Target, an NYN domain-containing protein from Streptomyces: MQMADAGRQGTGLNVALIDFNNLDPRAGTRPTIQDSLELISSLVRKVFTPGKPTLPRNAIEVECRIYDGWVDRTGGYMEKYRIANSLLDTLQSLEDGVRIIPRLATSLACNPGAKLTGTYKNGGQKMVDQMLAQDAHFYSEQADYDRILVVANDDDYVPAMIAASMRWGKPIAWIRKRSNTPHDTHFNALSVELLNDPSWL

Starting binder, a nanobody of 119 residues: QVQLVESGGGLVQPGGSLRLSCAASGSISSLDVVGWYRQAPGEQRESVASMYSDGNIYYADSVKGRFTISRDNAKNTVALQMNSLKPEDTAVYYCHAFKNTEPPIKRYWGQGTQVTVSS

The two are predicted to dock like this:
Amino acid sequence: MQMADAGRQGTGLNVALIDFNNLDPRAGTRPTIQDSLELISSLVRKVFTPGKPTLPRNAIEVECRIYDGWVDRTGGYMEKYRIANSLLDTLQSLEDGVRIIPRLATSLACNPGAKLTGTYKNGGQKMVDQMLAQDAHFYSEQADYDRILVVANDDDYVPAMIAASMRWGKPIAWIRKRSNTPHDTHFNALSVELLNDPSWL
Amino acid sequence: QVQLVESGGGLVQPGGSLRLSCAASGSISSLDVVGWYRQAPGEQRESVASMYSDGNIYYADSVKGRFTISRDNAKNTVALQMNSLKPEDTAVYYCHAFKNTEPPIKRYWGQGTQVTVSS
């Protein structure tokens, strides 16, 4: 079907892929897990906010996947996972017609039964970039998802964003702090919108 | 798998009322959202009302105060009470649902029921 028809027949389901370790501390202090979750809610609603009083027909639910080193080498959950998990309901609200459906990503979306272990470098940071990048590609293929938000600051994501856009063409909003990198021009004709303004974070 | 079957559509005069019902098969306890979309000829499909498993309810601005969504968990049904109907409410109404048990979220749609508001 033509791109115009696909945009008119949106499903209202969206996904946000959030690199938890890339969220900035507030006002020069180290953020609490709750502070970081509140920032996630703000970013998701900013990107998926419906126009004026009427909601866009294709942007009412957002599956929000949050990536960090949640699982240790034994397959056990890290303490930060238990805290974040106990607070997930603070994200799950219905405001202005946007419903956030939060989830801590402990596996690839294509293989949800296989937990991936954390890293010991910073207490659980291993594989986070690759999990998010692979899931961005996976969700780009899923016809039921209208739009993708990615919050991630690492240039290591550039190949995945190019590949997903070239293959599937699904709209991606990519929030990151970087600007004027040599890779930005790759996206001029692609379905990825770069949101490089640090004021987003 | 969840199957959804709508009923209760029909022809009604402006200012009238209709009650749509959606029967679900399979396990309704795993559903995070149940609700209604509609599509008029030549228009995009739009969300009308949704009920979330935590009790939150969404209504489109165009139907607020006139439409009421409700759920009967014992019968695995969801209903849409439509009052003060207007010609612009004419559309095919679809029941929809999804589960939030495994990524990606899976969505289910009924086949639709026609509502026509005409004098």
């Amino acid at each position: 079907m033509q791109m115009a028809d696909a945009g008119r027949q949106g499903t209202g389901l969206n996904v946000a892929l959030i690199d938890f370790n890339n969220l900035d501390p507030r006002a020069g202090t180290r953020p609490t897990i709750q502070d970081s979750l509140e920032l996630i809610s703000s970013l998701v609603r900013k990107v998926f906010t419906p126009g004026k009083p009427t909601l866009p027909r294709n942007a009412i639910e957002v599956e929000c996947r949050i990536y960090d080193g949640w699982v240790d080498r034994t397959g056990g959950y890290m303490e930060k996972y238990r805290i974040a998990n106990s607070l997930l309901d603070t994200l799950q609200s219905l405001e202005d017609g946007v419903r956030i459906i939060p989830r801590l990503a402990t596996s690839l979306a294509c293989n949800p039964g296989a937990k991936l272990t954390g890293t010991y470098k910073n207490g659980g940071q291993k594989m986070v970039d690759q999990m998010l990048a692979q899931d961005a590609h996976f969700y780009s293929e899923q016809a039921d998802y209208d739009r993708i938000l990615v919050v991630a600051n690492d240039d290591d994501y550039v190949p995945a964003m190019i590949a997903a856009s070239m293959r599937w063409g699904k709209p991606i909003a990519w929030i990151r702090k970087r600007s004027n990198t040599p890779h930005d021009t790759h996206f001029n004709a692609l379905s990825v919108e770069l949101l490089n303004d640090p004021s987003w974070l | 798998q969840v199957q959804l079957v709508e009923s209760g559509g029909g022809l009604v005069q402006p200012g009238g009322s209709l009650r749509l019902s959606c029967a679900a098969s399979g396990s309704i306890s795993s559903l995070d959202v149940v609700g209604w979309y509609r599509q008029a000829p030549g228009e995009q499909r739009e969300s009308v009302a949704s009920m979330y498993s935590d009790g939150n309810i969404y209504y489109a601005d165009s139907v607020k105060g006139r439409f009421t969504i409700s759920r009967d968990n014992a019968k695995n049904t969801v209903a849409l009470q439509m009052n003060s109907l207007k010609p612009e409410d004419t559309a095919v109404y679809y029941c929809h649902a999804f589960k939030n048990t495994e990524p990606p979220i899976k969505r289910y749609w009924g086949q639709g029921t026609q509502v026509t508001v005409s004098s």

The site is a stretch of the target's β-strands with neighbouring loops and a helix. The strands present hydrophobic Leu13, Leu94 and Ile101 among charged Glu61, Glu63, Arg99 and Arg103. The starting binder's CDR2 loop lies against target Glu61, Leu94 and Arg99, while CDR3 runs from Leu13 and Ile101 out to Pro112, Phe138 and Tyr145. Residues are numbered sequentially along each chain, not by an antibody scheme. All structures here, and every gain, loss or neutral effect, are computational estimates rather than measurements. Each mutant is made from and compared with the reference, the best design so far, which is initially the starting binder.

Mutant 1 changes tyrosine 52 to arginine in CDR2. The tyrosine hydrogen-bonds to target Glu61 and rests against Leu94 and Arg99. In this variant, interaction with the target is predicted to be strongly disfavoured, and no reliable pose emerges. Arginine could pair with Glu61, but it probably fits poorly where a flat ring lies beside a leucine and a positive charge.

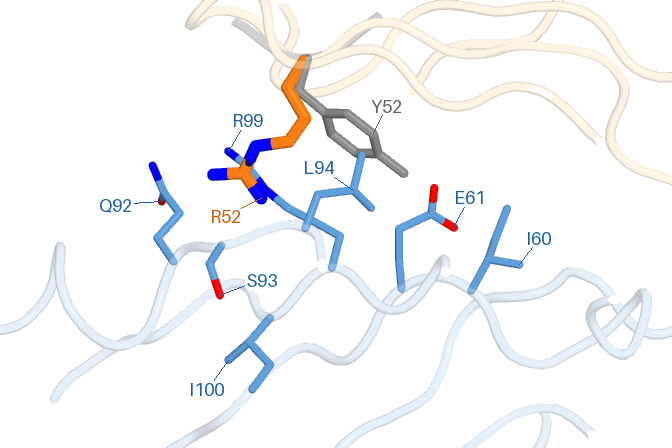
Tyrosine 52 to arginine, overlaid on the reference pose near target Glu61, Leu94 and Arg99, with the old side chain gray, the new one orange and target residues blue. Each close-up shows one of several predicted models, with close polar atoms joined by dashes; the text follows the consensus of the predictions, so the two can differ.

Mutant 2 changes aspartate 32 to asparagine in CDR1 and isoleucine 105 to leucine in CDR3. Asp32 has no persistent contact. Ile105 sits against target Leu13, Glu63 and Ile101, and its backbone hydrogen-bonds to Tyr145. As a result of these changes, much predicted affinity is lost. The binder cannot be placed with confidence, and the contacts do not explain why such conservative changes cost so much.

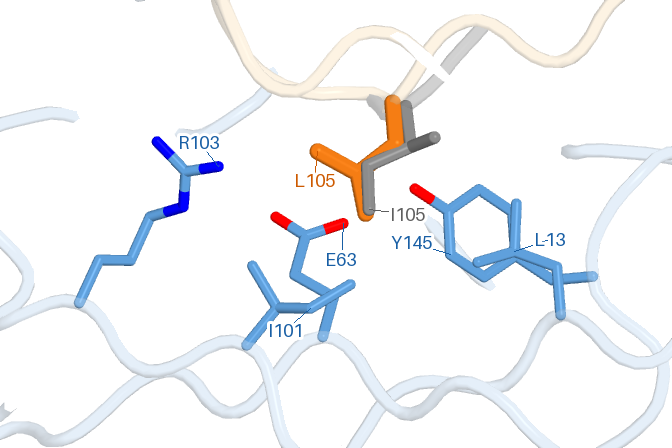
Isoleucine 105 to leucine, with target Leu13, Glu63, Ile101 and Tyr145.

Mutant 3 changes aspartate 54 to leucine in CDR2 and threonine 101 to tyrosine in CDR3. Asp54 forms a salt bridge with target Arg99, and Thr101 only grazes target Arg103. Under these changes, computed affinity goes down sharply, leaving the pose uncertain. Leucine cannot replace the charge pair, which is a plausible cause, although the bulky tyrosine may contribute.

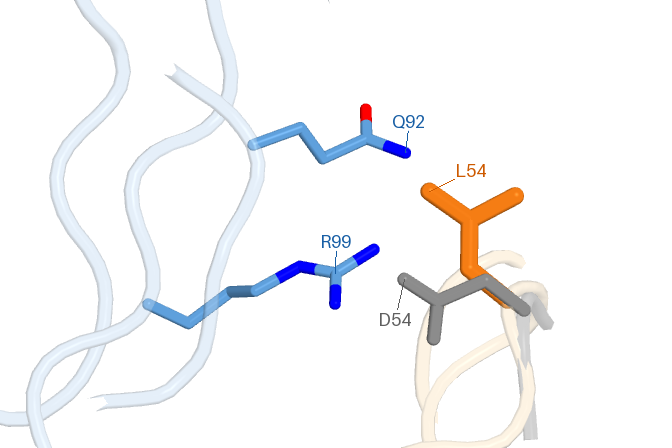
Aspartate 54 to leucine, overlaid on the reference pose near target Gln92 and Arg99.

Mutant 4 changes proline 104 to lysine and isoleucine 105 to valine. Pro104 lies against target Phe138, Gln142 and Tyr145, next to the patch that Ile105 covers. The predicted verdict is a severely impaired binder, without a dependable pose. Lysine puts a flexible, charged chain against aromatic rings and valine has less reach, so either could loosen the hold of CDR3.

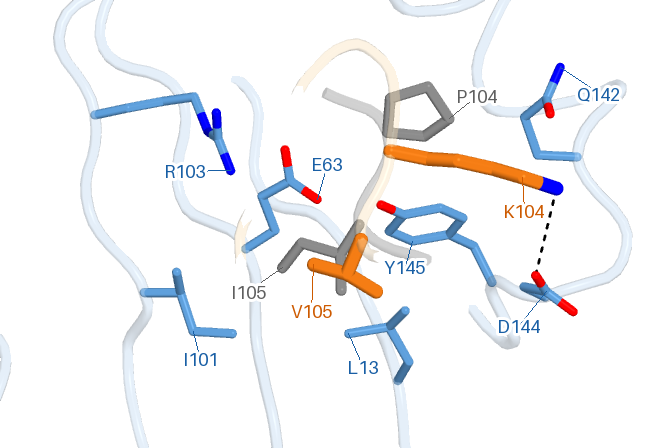
Proline 104 to lysine and isoleucine 105 to valine, with target Leu13, Ile101, Gln142 and Tyr145.

Mutant 5 changes tyrosine 52 to leucine and proline 103 to alanine. Tyr52 spans target Glu61, Leu94 and Arg99, while Pro103 in CDR3 meets Ala109 and Pro112. The model says that this pair greatly weakens the interface, and it settles on no clear arrangement. Leucine cannot hydrogen-bond to Glu61 and alanine restrains the loop less than proline, so both are suspects.

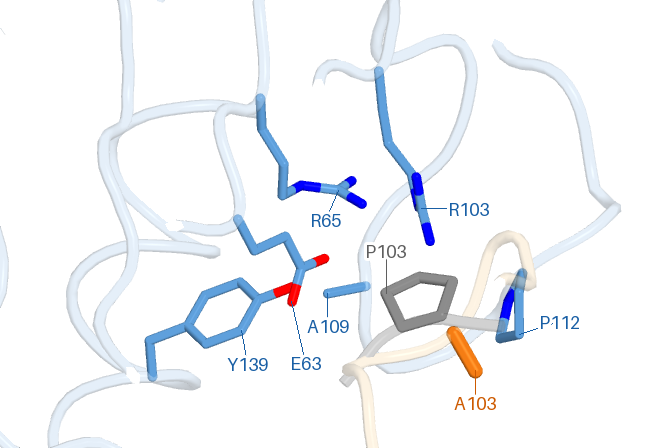
Proline 103 to alanine, with target Arg103, Ala109 and Pro112.

Mutant 6 changes phenylalanine 98 to tyrosine in CDR3, where the ring contacts target Glu61 and Ile101. In this variant, the predicted interaction is essentially unaffected. Tyrosine keeps the same partners, while binder Arg107 loses its packing against target Thr11. The added hydroxyl apparently finds nothing useful to do, and the change is not kept.

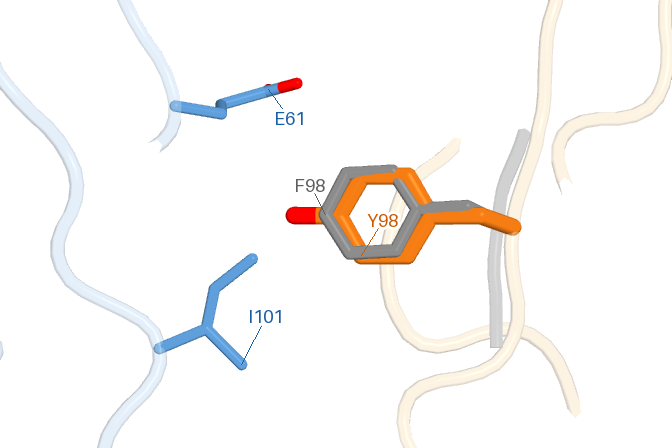
Phenylalanine 98 to tyrosine, with target Glu61 and Ile101.

Mutant 7 changes tyrosine 52 to asparagine, proline 103 to valine, proline 104 to leucine and arginine 107 to leucine. The first three hold the contacts described above, and Arg107 lies along target Thr11 and Leu13, hydrogen-bonding to the Thr11 backbone. As a result, a large part of the expected affinity is lost, and no trustworthy pose is found. With both loops disturbed at once, no single change can be blamed.

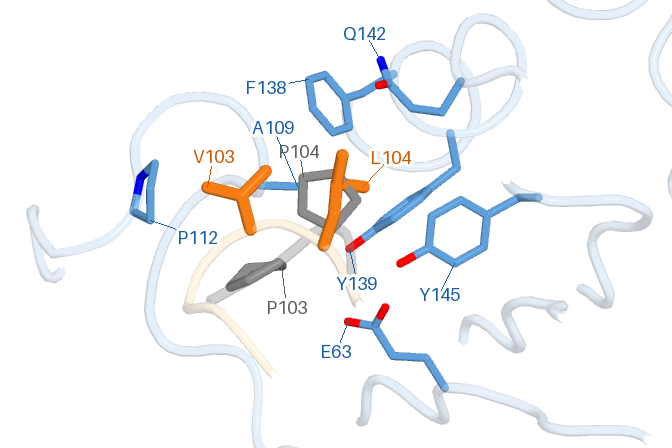
Proline 103 to valine and proline 104 to leucine, with target Ala109, Pro112, Phe138 and Tyr145.

Mutant 8 changes phenylalanine 98 to leucine and isoleucine 105 to leucine. Both original residues touch target Ile101, with Phe98 also on Glu61 and Ile105 on Leu13, Glu63 and Tyr145. Under these changes, predicted affinity goes up. Leu105 preserves the isoleucine's contacts, and Leu98 keeps Glu61 but trades Ile101 for Leu13. The two leucines may fit this hydrophobic patch better together, and the different result in mutant 2 suggests that Leu105 depends on its context. This mutant becomes the reference.

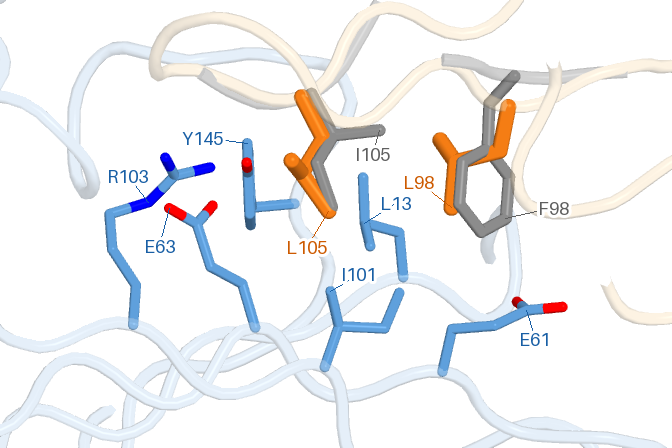
Phenylalanine 98 to leucine and isoleucine 105 to leucine, with target Leu13, Glu61, Glu63 and Ile101.

Mutant 9 changes asparagine 56 to alanine in CDR2 and asparagine 100 to aspartate in CDR3. Asn56 touches target Leu94, while Asn100 rests on Ile101 and hydrogen-bonds to Arg103. The computed verdict is an equivalent binder. Ala56 still reaches Leu94, and Asp100 forms a salt bridge with Arg103 but no longer packs against Ile101. The charge pair may merely offset the lost packing and the cost of shedding water. Neither change is retained at this step.

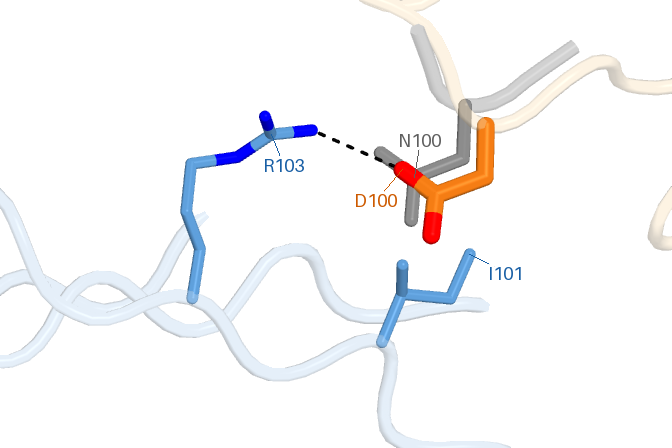
Asparagine 100 to aspartate, with target Ile101 and Arg103.

Mutant 10 changes serine 53 to alanine in CDR2, where the serine just brushes target Arg99. The model says that this leaves the interface about as strong as before. Alanine makes no lasting contact, so the hydroxyl seems to contribute little in this design. The reference keeps Ser53.

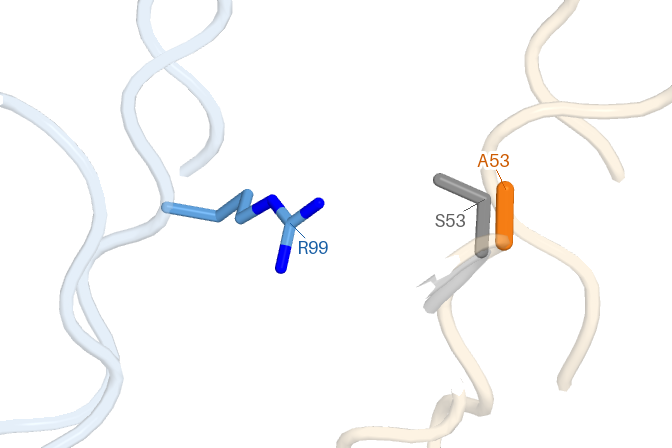
Serine 53 to alanine, with target Arg99.

Mutant 11 changes aspartate 32 to asparagine, asparagine 56 to alanine, tyrosine 58 to tryptophan and asparagine 100 to aspartate. Asp32 has no regular partner, Asn56 and Asn100 sit as before mutant 9, and Tyr58 in CDR2 covers target Asn58, Ala59 and Gly97. In this variant, interaction with the target is predicted to be favoured. Asn32 reaches target Ile101, Trp58 covers the same residues as the tyrosine, and Ala56 and Asp100 behave as in mutant 9. Framework Ser47 gains hydrogen bonds to target Asn58 and the Ala59 backbone. Since Ala56 and Asp100 were neutral as a pair, the gain may come from the broader ring at 58 or the uncharged residue at 32, though neither is isolated. All four changes enter the reference.

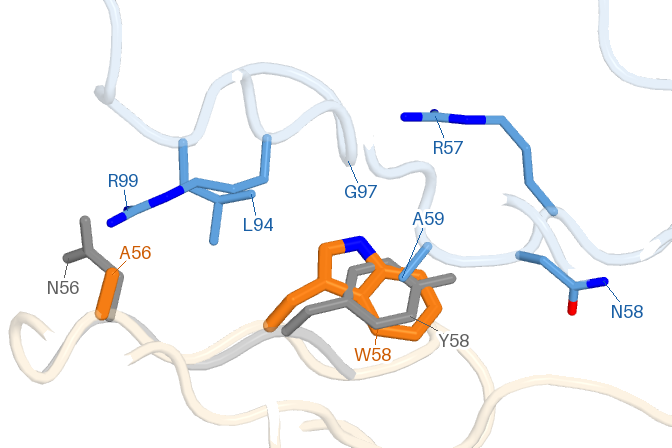
Tyrosine 58 to tryptophan and asparagine 56 to alanine, with target Asn58, Ala59, Leu94 and Gly97.

Mutant 12 changes tryptophan 58 to tyrosine, leucine 98 to arginine, aspartate 100 to asparagine and leucine 105 to isoleucine. Trp58 lies on the target's Asn58 loop, Asp100 pairs with Arg103, and both leucines meet Leu13. As a result of these changes, predicted affinity is largely lost and the pose becomes unreliable. Three of them restore starting residues, so the likeliest cause is Arg98, which brings a charge to the hydrophobic patch.

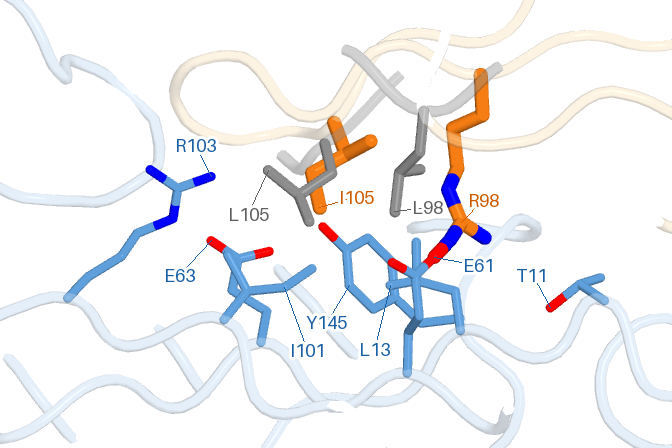
Leucine 98 to arginine and leucine 105 to isoleucine, with target Leu13, Glu61, Glu63 and Ile101.

Mutant 13 changes lysine 106 to arginine in CDR3, where the lysine has no consistent target contact. Under this change, modelled affinity holds steady. Arg106 hydrogen-bonds to target Gln142 and forms a salt bridge with Asp144, and binder Gln44 meets target Gln9. These contacts lie at the edge of the site, where competition from water may leave them worth little. The change is not carried forward.

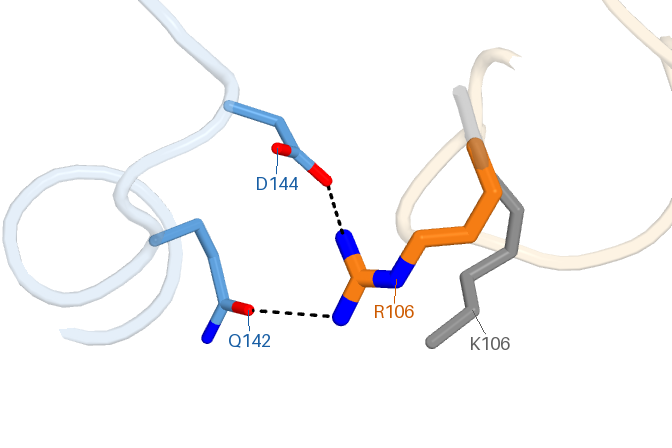
Lysine 106 to arginine, with target Gln142 and Asp144.

Mutant 14 changes serine 50 to glutamate and alanine 56 to glycine, both in CDR2. Ser50 lightly touches target Ala59 and Glu61, and Ala56 contacts Leu94. The predicted verdict is a heavily impaired binder whose placement is unresolved. Glu50 probably crowds and repels target Glu61, while glycine gives up the side chain that meets Leu94 and may slacken the loop.

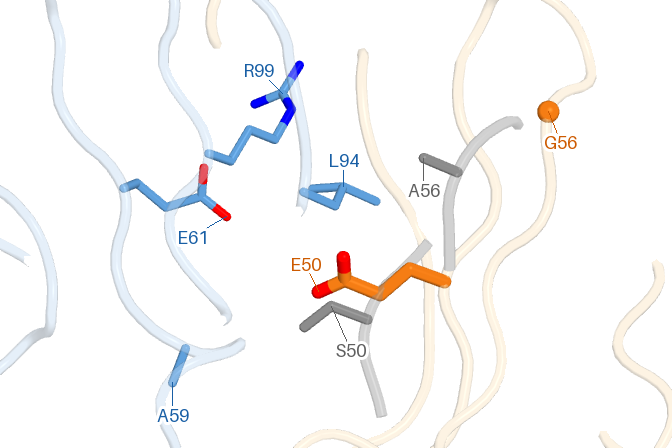
Serine 50 to glutamate and alanine 56 to glycine, with target Ala59, Glu61 and Leu94.

Mutant 15 changes asparagine 32 to lysine, aspartate 54 to serine, aspartate 100 to valine and arginine 107 to methionine. Asn32 touches target Ile101, and the aspartates pair with Arg99 and Arg103, respectively. Arg107 binds Thr11 and, in this reference, forms a salt bridge with Glu61. The model says that these changes markedly weaken the interface. Lys32 hydrogen-bonds to target Gln92, Ser54 loses steady contact, Val100 hardly reaches the target, and Met107 only packs against Thr11 and Leu13. Binder Ser47 also loses its hydrogen bonds, and Val33 leaves target Glu61. The combined loss of charge pairs is a likely cause.

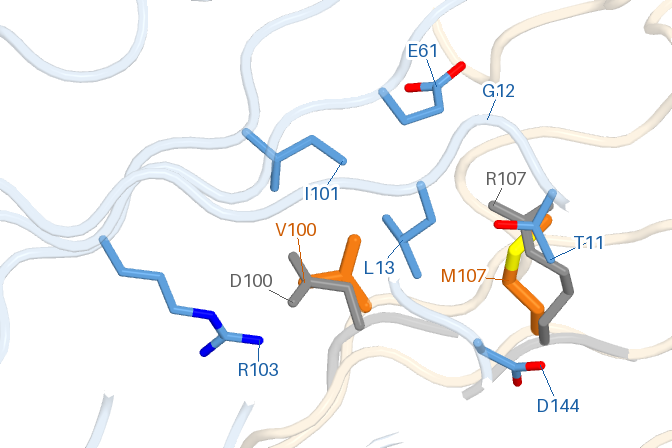
Arginine 107 to methionine and aspartate 100 to valine, with target Thr11, Leu13, Glu61 and Arg103.

Mutant 16 changes valine 33 to lysine in CDR1, where the valine sits against target Glu61. In this variant, the computed interaction is favoured. Lys33 keeps that contact and adds a salt bridge, so the gain probably comes from giving the glutamate an oppositely charged neighbour. Binder Tyr37 now packs against target Thr11, Gln44 meets Gln9, and Ser53 hydrogen-bonds to Arg99, while Asp100 loses its salt bridge with Arg103. This mutant becomes the reference.

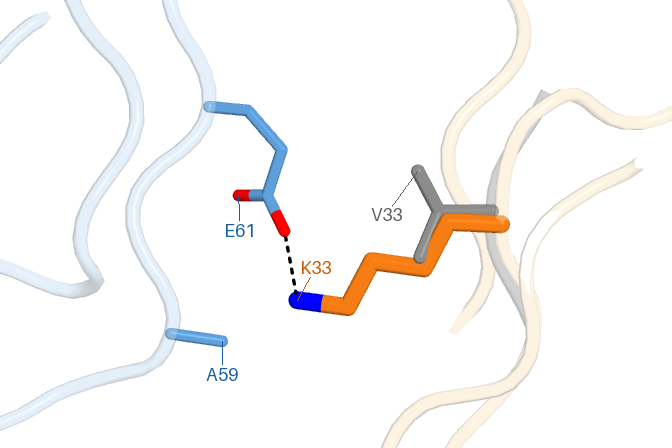
Valine 33 to lysine, with target Ala59 and Glu61.

Mutant 16 is the best design overall, with a confidently modelled interface and predicted binding far better than at the start. It carries Asn32, Lys33, Ala56, Trp58, Leu98, Asp100 and Leu105.

Final binder: QVQLVESGGGLVQPGGSLRLSCAASGSISSLNKVGWYRQAPGEQRESVASMYSDGAIWYADSVKGRFTISRDNAKNTVALQMNSLKPEDTAVYYCHALKDTEPPLKRYWGQGTQVTVSS

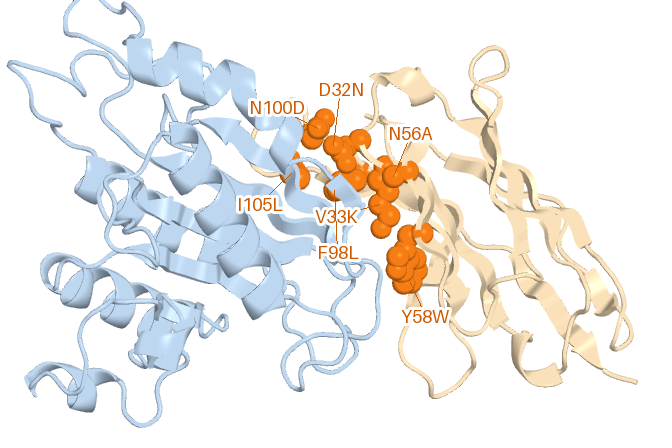
The final complex, with the target pale blue, the binder pale orange and the side chains that differ from the start as orange spheres.

The predictions favour a binder that surrounds target Glu61 with complementary partners: lysine at 33, the hydrogen-bonding ring of Tyr52, and arginine at 107, which also holds target Thr11. They favour leucines at binder positions 98 and 105 over the target's Leu13 and Ile101 patch. Less certainly, since these positions change only alongside others, they support an aspartate at 54 facing target Arg99, prolines at 103 and 104 against target Pro112 and the aromatic residues nearby, and tryptophan at 58 together with asparagine at 32.

The predictions argue against replacing Tyr52 and, more tentatively, against a charge at 98, an acid at 50 beside target Glu61, or glycine at 56. New salt bridges from binder positions 100 and 106 bring no clear predicted benefit, so added charge appears best spent on Glu61, at the heart of the site.